# Fitting a nanobody to a surface-adhesin protein E-like domain

The surface our binder covers is mostly a face of beta strands, where aromatic and aliphatic side chains lie among charged ones. It belongs to a surface-adhesin protein E-like domain-containing protein from Pseudomonadota.

Here is the target: MLCAVVLCVAAAAGGQPAAADGWFTLTGDRAETSKNLIEILPEPIGVDQRVLLDLRVSRDRERTSFRGQKYRSYYAKAVVDCTARRAWYLHLSYYAQPHWAGNVIAKEEYKEGEAEVRFKDMASEWSQRMVSAACKVRKLSG

And here is our starting nanobody: QVQLVESGGGLVQVGGSLRLSCVVSGSDFSDNPFGWYRQAPGKRREMVADIFILGSTYYAGSVKGRFTISRDNAKKTSYLQMNNVKPEDTGVYYCRLGFFQPYWGQGTQVTVSS

The two are predicted to dock like this:
Amino acid sequence: MLCAVVLCVAAAAGGQPAAADGWFTLTGDRAETSKNLIEILPEPIGVDQRVLLDLRVSRDRERTSFRGQKYRSYYAKAVVDCTARRAWYLHLSYYAQPHWAGNVIAKEEYKEGEAEVRFKDMASEWSQRMVSAACKVRKLSG
Amino acid sequence: QVQLVESGGGLVQVGGSLRLSCVVSGSDFSDNPFGWYRQAPGKRREMVADIFILGSTYYAGSVKGRFTISRDNAKKTSYLQMNNVKPEDTGVYYCRLGFFQPYWGQGTQVTVSS
Repeated sequence: MLCAVVLCVAAAAGGQPAAADGWFTLTGDRAETSKNLIEILPEPIGVDQRVLLDLRVSRDRERTSFRGQKYRSYYAKAVVDCTARRAWYLHLSYYAQPHWAGNVIAKEEYKEGEAEVRFKDMASEWSQRMVSAACKVRKLSG
Repeated sequence: QVQLVESGGGLVQVGGSLRLSCVVSGSDFSDNPFGWYRQAPGKRREMVADIFILGSTYYAGSVKGRFTISRDNAKKTSYLQMNNVKPEDTGVYYCRLGFFQPYWGQGTQVTVSS
């Protein structure tokens, strides 16, 4: 087996090896600003039975946050509960343009249990694939 | 110009305690999450503890129950209280301000001796 441990962890995250900047594309295409793009950092930090995960999302059109903030893309820190297989936003930084271009236009914070990570209006269950990827990386990193 | 200055590192005996401080200048400390990270020789930098804007805290499994992160927004300072230290806690400790485009301190050495 020629797969290094890092490459196997990246493959276990359900896609292509991590890009040069370390972000792993769960779905979407970095060359395309008109489509949904979800990327994660494949080395989440294990905390108890939960995983902290860096997540960034670019949406195919303008969306509205829980607090009424219009946005096109965001960077987030999330906590993943691997037992319950649910993920919760903790911190989000919003952008008016796709692919995190420009300045942060708003920040929101939530307690675990308040804002579940769901990618509304996407055709697949990408939140569950994200949970699976995060929880596999936690298991491998101990 | 944003600066993060760590202090409080040094030599500590196994089972002992040490308190690290990180003072931030030139930034909106209260509007950013804060964290402590560490790097042992030959290993990747790893998260130790995060404290979010609203005060929620998260710890690496290896330090939970022994280390405590706190923040004092009025002093623009974050603290890492390290109790019952182990040899595995040896490394350079870095403070971090923010997530996506974080600011990092220069690091402070912690050495746990038996």

Every structure and binding outcome here is computed, not measured. Numbering runs sequentially along each chain, without an antibody scheme. All substitutions are in the binder, and each candidate faces the baseline, our best design so far.

## Asn31, Arg50, Met54 and Ser58

With asparagine in place of Asp31, arginine in place of Asp50, methionine in place of Leu54 and serine in place of Tyr58, predicted binding is greatly weakened. No reliable pose emerges. Losing Tyr58's contacts with target Leu52, Leu90 and Glu112 may contribute, but we cannot separate the substitutions.

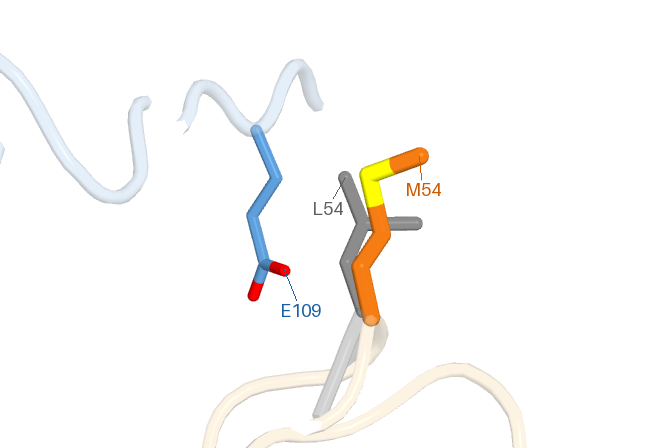
Methionine in place of Leu54, on the earlier pose near target Glu109, with the old side chain gray, the new orange and the target blue. In every panel, a dashed line is a polar contact in that particular model; the text goes by what most predictions agree on, which may be fewer bonds.

## Tyr31 and Gln33

For tyrosine in place of Asp31 and glutamine in place of Pro33, computed affinity is sharply diminished. In the baseline, Asp31's backbone hydrogen-bonds to target Lys107, and Pro33 rests against target His91. Larger side chains might crowd CDR1, though we have no dependable pose to check.

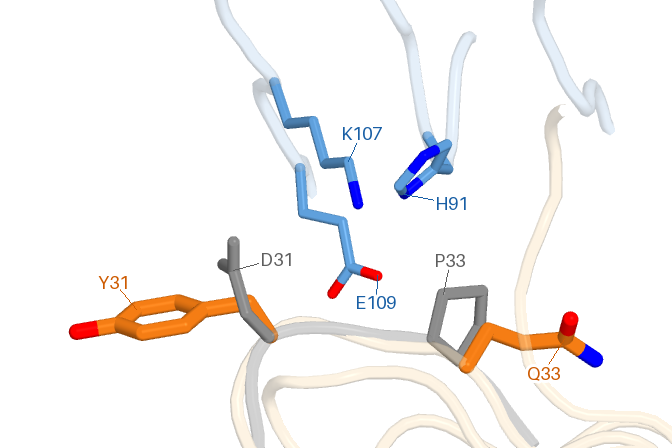
Tyr31 and Gln33, laid onto the earlier pose beside target His91, Lys107 and Glu109.

## Arg52 and Thr99

Against the baseline, arginine in place of Phe52 with threonine in place of Phe99 is predicted to make a far poorer binder. Both original rings lie against target Lys77 and His91. The candidate cannot be placed confidently; perhaps it loses that packing while bringing positive charge toward the lysine.

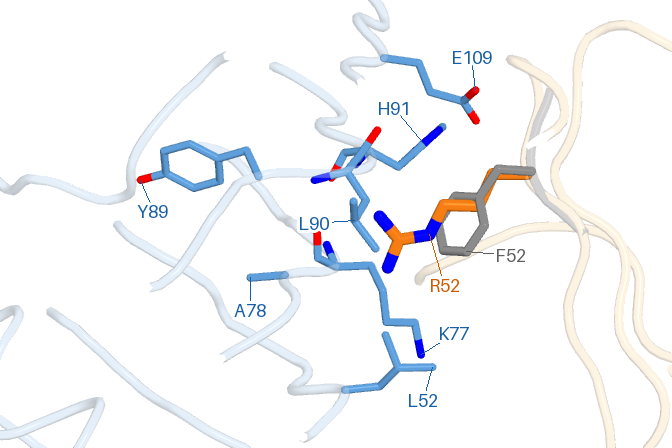
Arginine in place of Phe52, on the earlier pose near target Lys77, Leu90, His91 and Glu109.

## Val100 and Ser102

From valine in place of Phe100 and serine in place of Pro102, we expect little effect on affinity. Phe100 contacts target Tyr75 and Tyr95. In a shifted pose, valine meets target Trp23, Leu41, Asp54 and Tyr75, possibly an even trade. Position 102 makes no lasting contact either way, and the baseline stays.

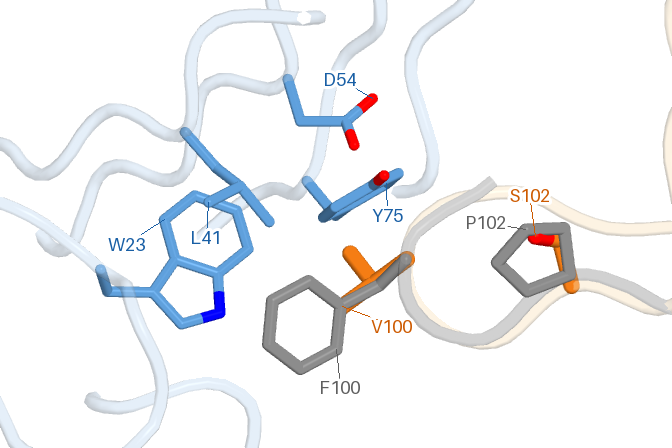
Val100 and Ser102, with the old binder overlaid on the new pose, and target Trp23, Leu41, Asp54 and Tyr75.

## Ile100

We would expect the candidate with isoleucine in place of Phe100 to bind more weakly. Both side chains touch target Tyr75 and Tyr95, so the contacts leave this loss unexplained.

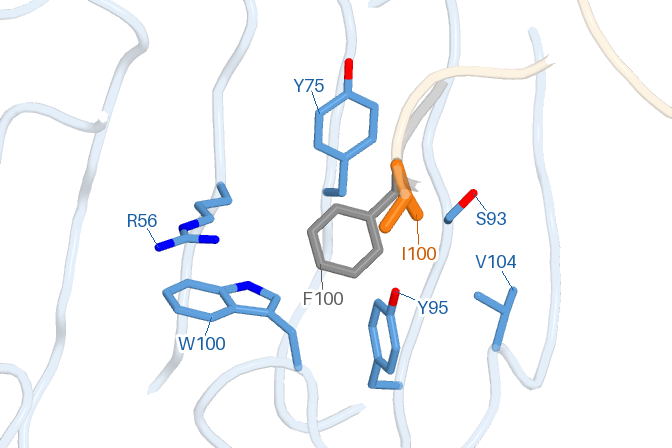
Isoleucine in place of Phe100, near target Arg56, Tyr75 and Tyr95.

## Lys96 and Asn100

With lysine in place of Arg96 and asparagine in place of Phe100, predicted binding is essentially unchanged. Position 96 still holds positive charge near target Lys77. Asparagine stays against target Tyr75 and hydrogen-bonds to target Tyr95, which may compensate for the missing ring. Neither substitution is kept.

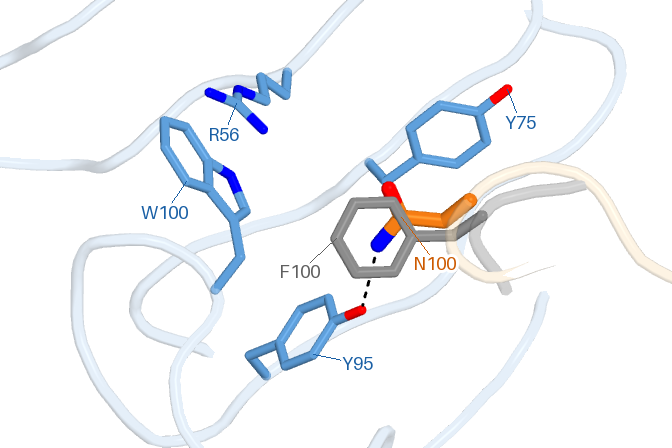
Asparagine in place of Phe100, near target Tyr75 and Tyr95.

## Leu100

For leucine in place of Phe100, computed affinity is roughly retained. Leucine keeps target Tyr75 and exchanges target Tyr95 for Trp23, suggesting this aromatic patch offers several ways to pack. The starting design remains our baseline.

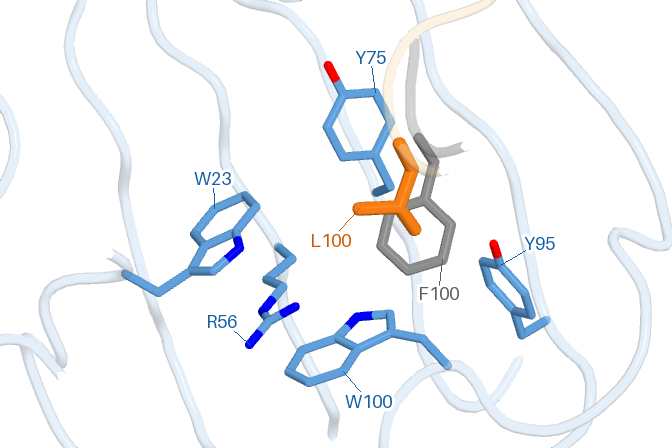
Leucine in place of Phe100, near target Trp23, Tyr75 and Tyr95.

## Gly99

Glycine in place of Phe99 is predicted to make a better binder. The ring's packing against target Tyr75, Lys77 and His91 gives way to a backbone hydrogen bond with that tyrosine. The pose shifts, and binder Asp31 and Asp50 gain salt bridges to target Lys107 and Lys77, respectively, while binder Lys64 loses one to target Asp48. The resettling may outweigh the lost packing. We carry Gly99 forward.

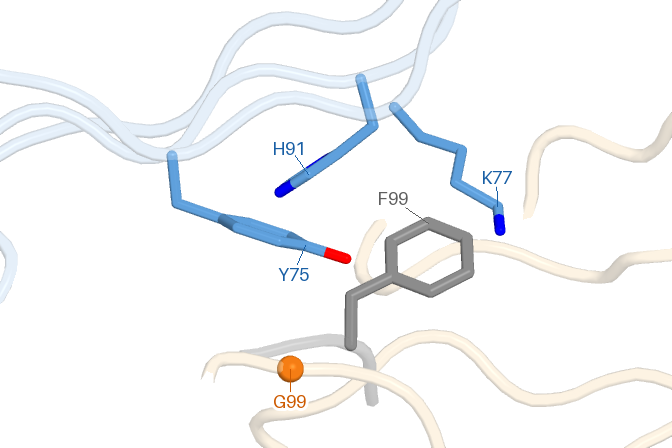
Glycine in place of Phe99, near target Tyr75, Lys77 and His91.

## Asn56, Thr96, Ala99 and Tyr100

Now take asparagine in place of Ser56, threonine in place of Arg96, alanine in place of Gly99 and tyrosine in place of Phe100. The expected effect on affinity is detrimental. The pose moves, and we lose Ser56's hydrogen bonds to target Glu109 and Arg96's salt bridge to target Asp54. Alanine's added packing and tyrosine's hydrogen bond to target Arg56 apparently cannot compensate.

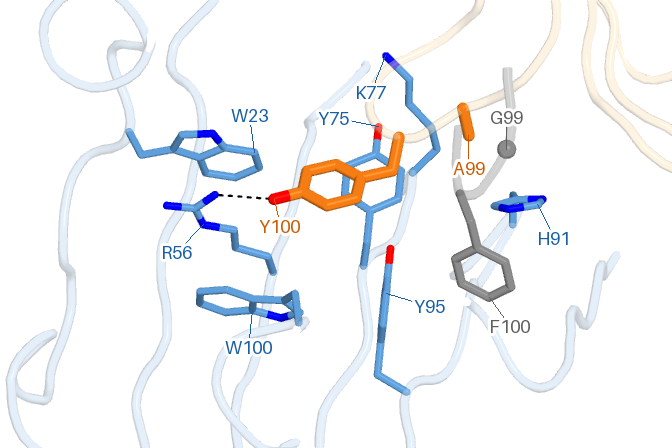
Tyr100 and Ala99, with the old binder overlaid on the new pose, near target Arg56, Tyr75 and His91.

## Arg58

We would expect the candidate with arginine in place of Tyr58 to bind far more weakly. Tyrosine covers target Leu52, Val79 and Leu90 while hydrogen-bonding to target Glu112. Arginine yields no trustworthy pose, plausibly because a flexible, charged side chain suits that hydrophobic patch poorly.

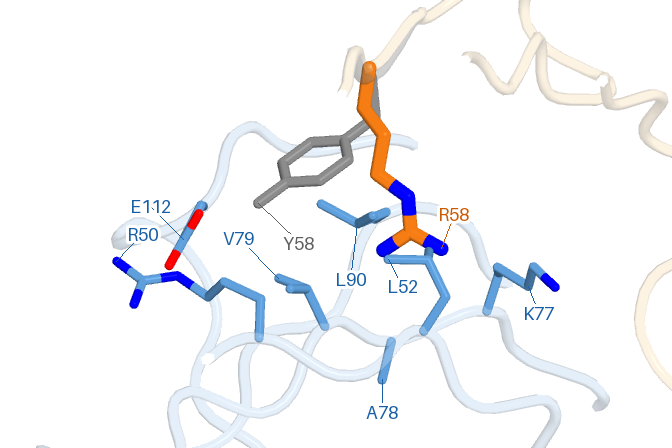
Arginine in place of Tyr58, on the earlier pose near target Leu52, Val79, Leu90 and Glu112.

## Tyr53, Arg55, Ile58 and Asn96

With tyrosine in place of Ile53, arginine in place of Gly55, isoleucine in place of Tyr58 and asparagine in place of Arg96, predicted binding is weakened. Tyr53 adds a hydrogen bond to target Lys107's backbone. But Ile58 only grazes target Leu90, and Asn96 lacks the bridge to target Asp54. Either loss could matter.

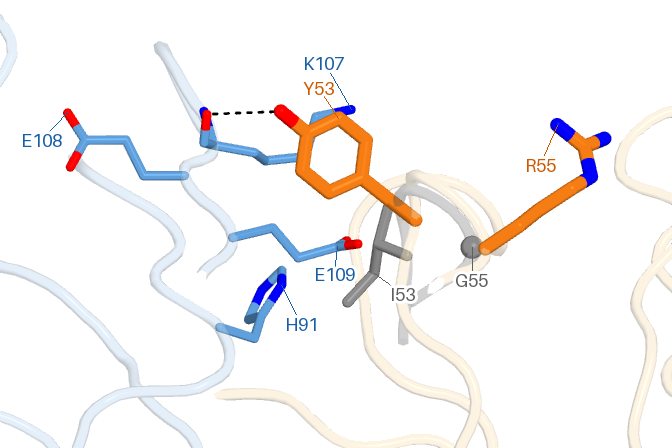
Tyr53 and Arg55, near target His91, Lys107, Glu108 and Glu109.

## Ile52 and Asp100

For isoleucine in place of Phe52 and aspartate in place of Phe100, computed affinity falls steeply. Isoleucine scarcely reaches the ring's former partners, target Lys77, Leu90, His91 and Glu109. Aspartate hydrogen-bonds to target Tyr95 but gives up packing against target Arg56, Tyr75 and Tyr95. Thinner packing at both sites is a plausible cause.

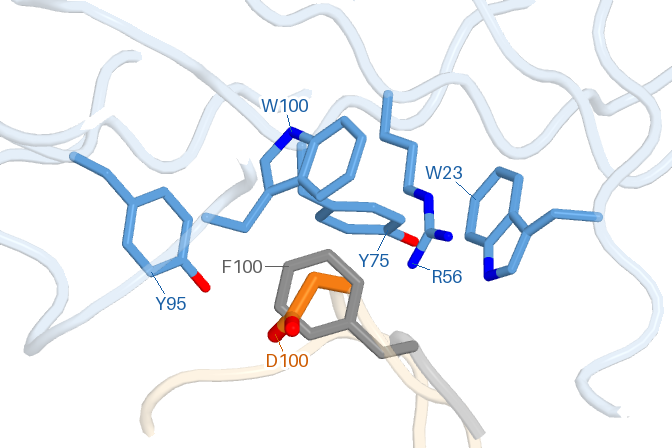
Aspartate in place of Phe100, near target Trp23, Arg56, Tyr95 and Trp100.

## Asn31 and Pro53

Asparagine in place of Asp31 with proline in place of Ile53 is predicted to give a better binder. Asn31 trades a salt bridge with target Lys107 for a hydrogen bond and packing, and also reaches target Val104. Proline keeps isoleucine's contacts with target His91 and Lys107 but loses the backbone hydrogen bond to target Glu109. Its rigid ring may steady CDR2, although the credit belongs to the pair. Both enter the baseline.

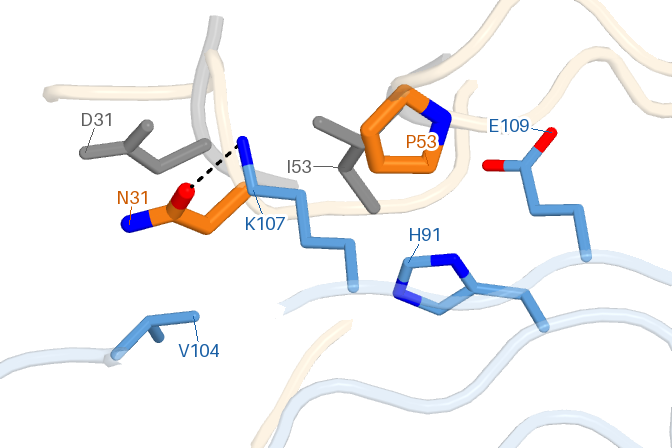
Asn31 and Pro53, near target His91, Val104, Lys107 and Glu109.

## His100

From histidine in place of Phe100, we expect no appreciable effect on affinity. Histidine retains packing against target Trp100, loses it against target Arg56, Tyr75 and Tyr95, and adds a backbone hydrogen bond to that arginine. With contacts also changing elsewhere, gains and losses seem to cancel. We keep Phe100.

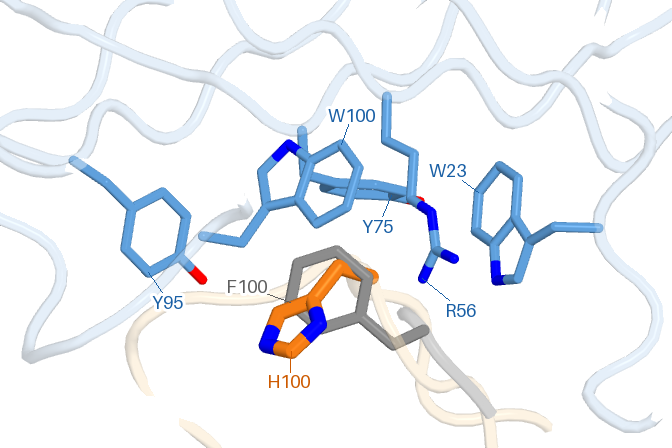
Histidine in place of Phe100, near target Trp23, Arg56 and Trp100.

## Asp54, Thr55, Val58 and Ser96

Consider aspartate in place of Leu54, threonine in place of Gly55, valine in place of Tyr58 and serine in place of Arg96. We would expect this candidate to bind much more weakly. In the baseline, the Leu54 and Gly55 backbones hydrogen-bond to target Glu109. An acid there might be repelled, and Tyr58's ring is gone too, but without a credible pose these remain guesses.

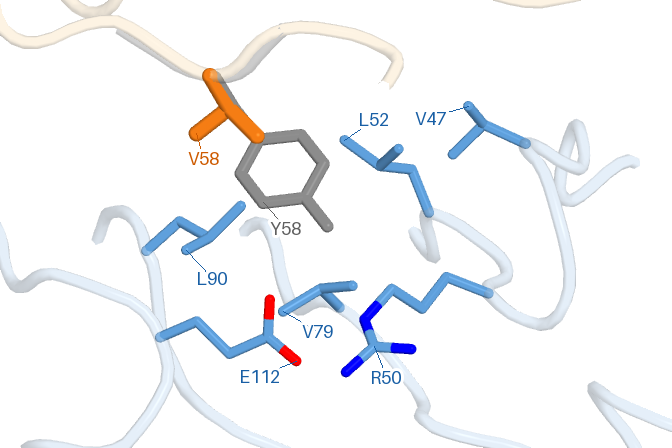
Valine in place of Tyr58, on the earlier pose near target Leu52, Val79 and Leu90.

## Thr33, Thr98, Phe99 and Ser102

With threonine in place of Pro33, threonine in place of Gly98, phenylalanine in place of Gly99 and serine in place of Pro102, predicted binding is improved. Phe99 packs against target Tyr75, replacing glycine's backbone hydrogen bond. Yet the threonines only brush the target, the prolines' contacts with target Tyr75 and Leu41 disappear, and binder Arg96 loses its salt bridge. The contacts do not explain the gain. All four are carried forward.

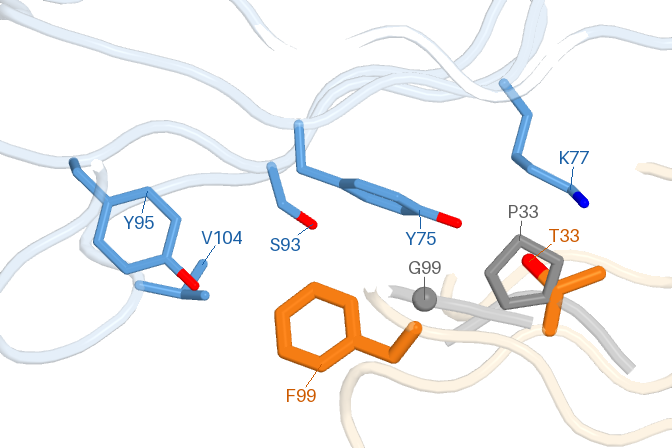
Phe99 and Thr33, near target Tyr75, Lys77 and Tyr95.

## What this target wants

That candidate is our best overall, predicted to bind far better than the start: QVQLVESGGGLVQVGGSLRLSCVVSGSDFSNNTFGWYRQAPGKRREMVADIFPLGSTYYAGSVKGRFTISRDNAKKTSYLQMNNVKPEDTGVYYCRLTFFQSYWGQGTQVTVSS

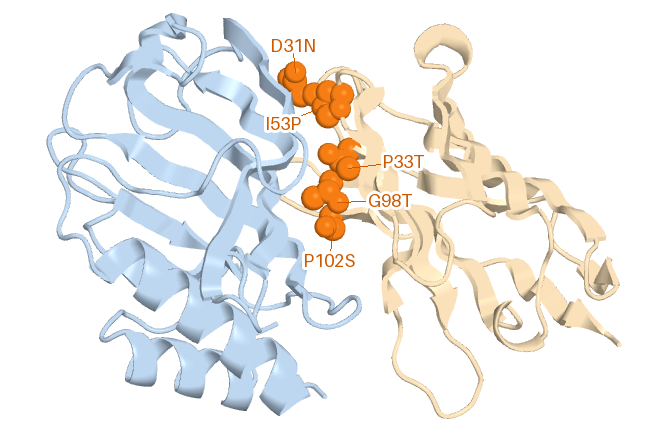
The final complex, target pale blue and binder pale orange, with side chains that differ from the start as orange spheres.

We end with Asn31, Thr33, Pro53, Thr98 and Ser102, all adopted in groups, while position 99 is phenylalanine again.

The predictions favor an interface carried by CDR2: aromatic Phe52 against target Lys77, Leu90 and His91, and Tyr58 covering the hydrophobic patch while reaching target Glu112. Between them, binder Leu54, Gly55 and Ser56 hydrogen-bond to target Glu109. Polar Asn31 and compact Pro53 together suit the area around target Lys107.

CDR3 appears more accommodating. Glycine and phenylalanine at 99 each feature in a predicted gain, so context probably matters. Binder Phe100 fills the target's aromatic patch, and several replacements roughly match it in the models, though isoleucine falls short.

The predictions argue against arginine at 58 and, less directly, against combinations that remove either CDR2 ring or disturb the hydrogen bonds from positions 54 to 56.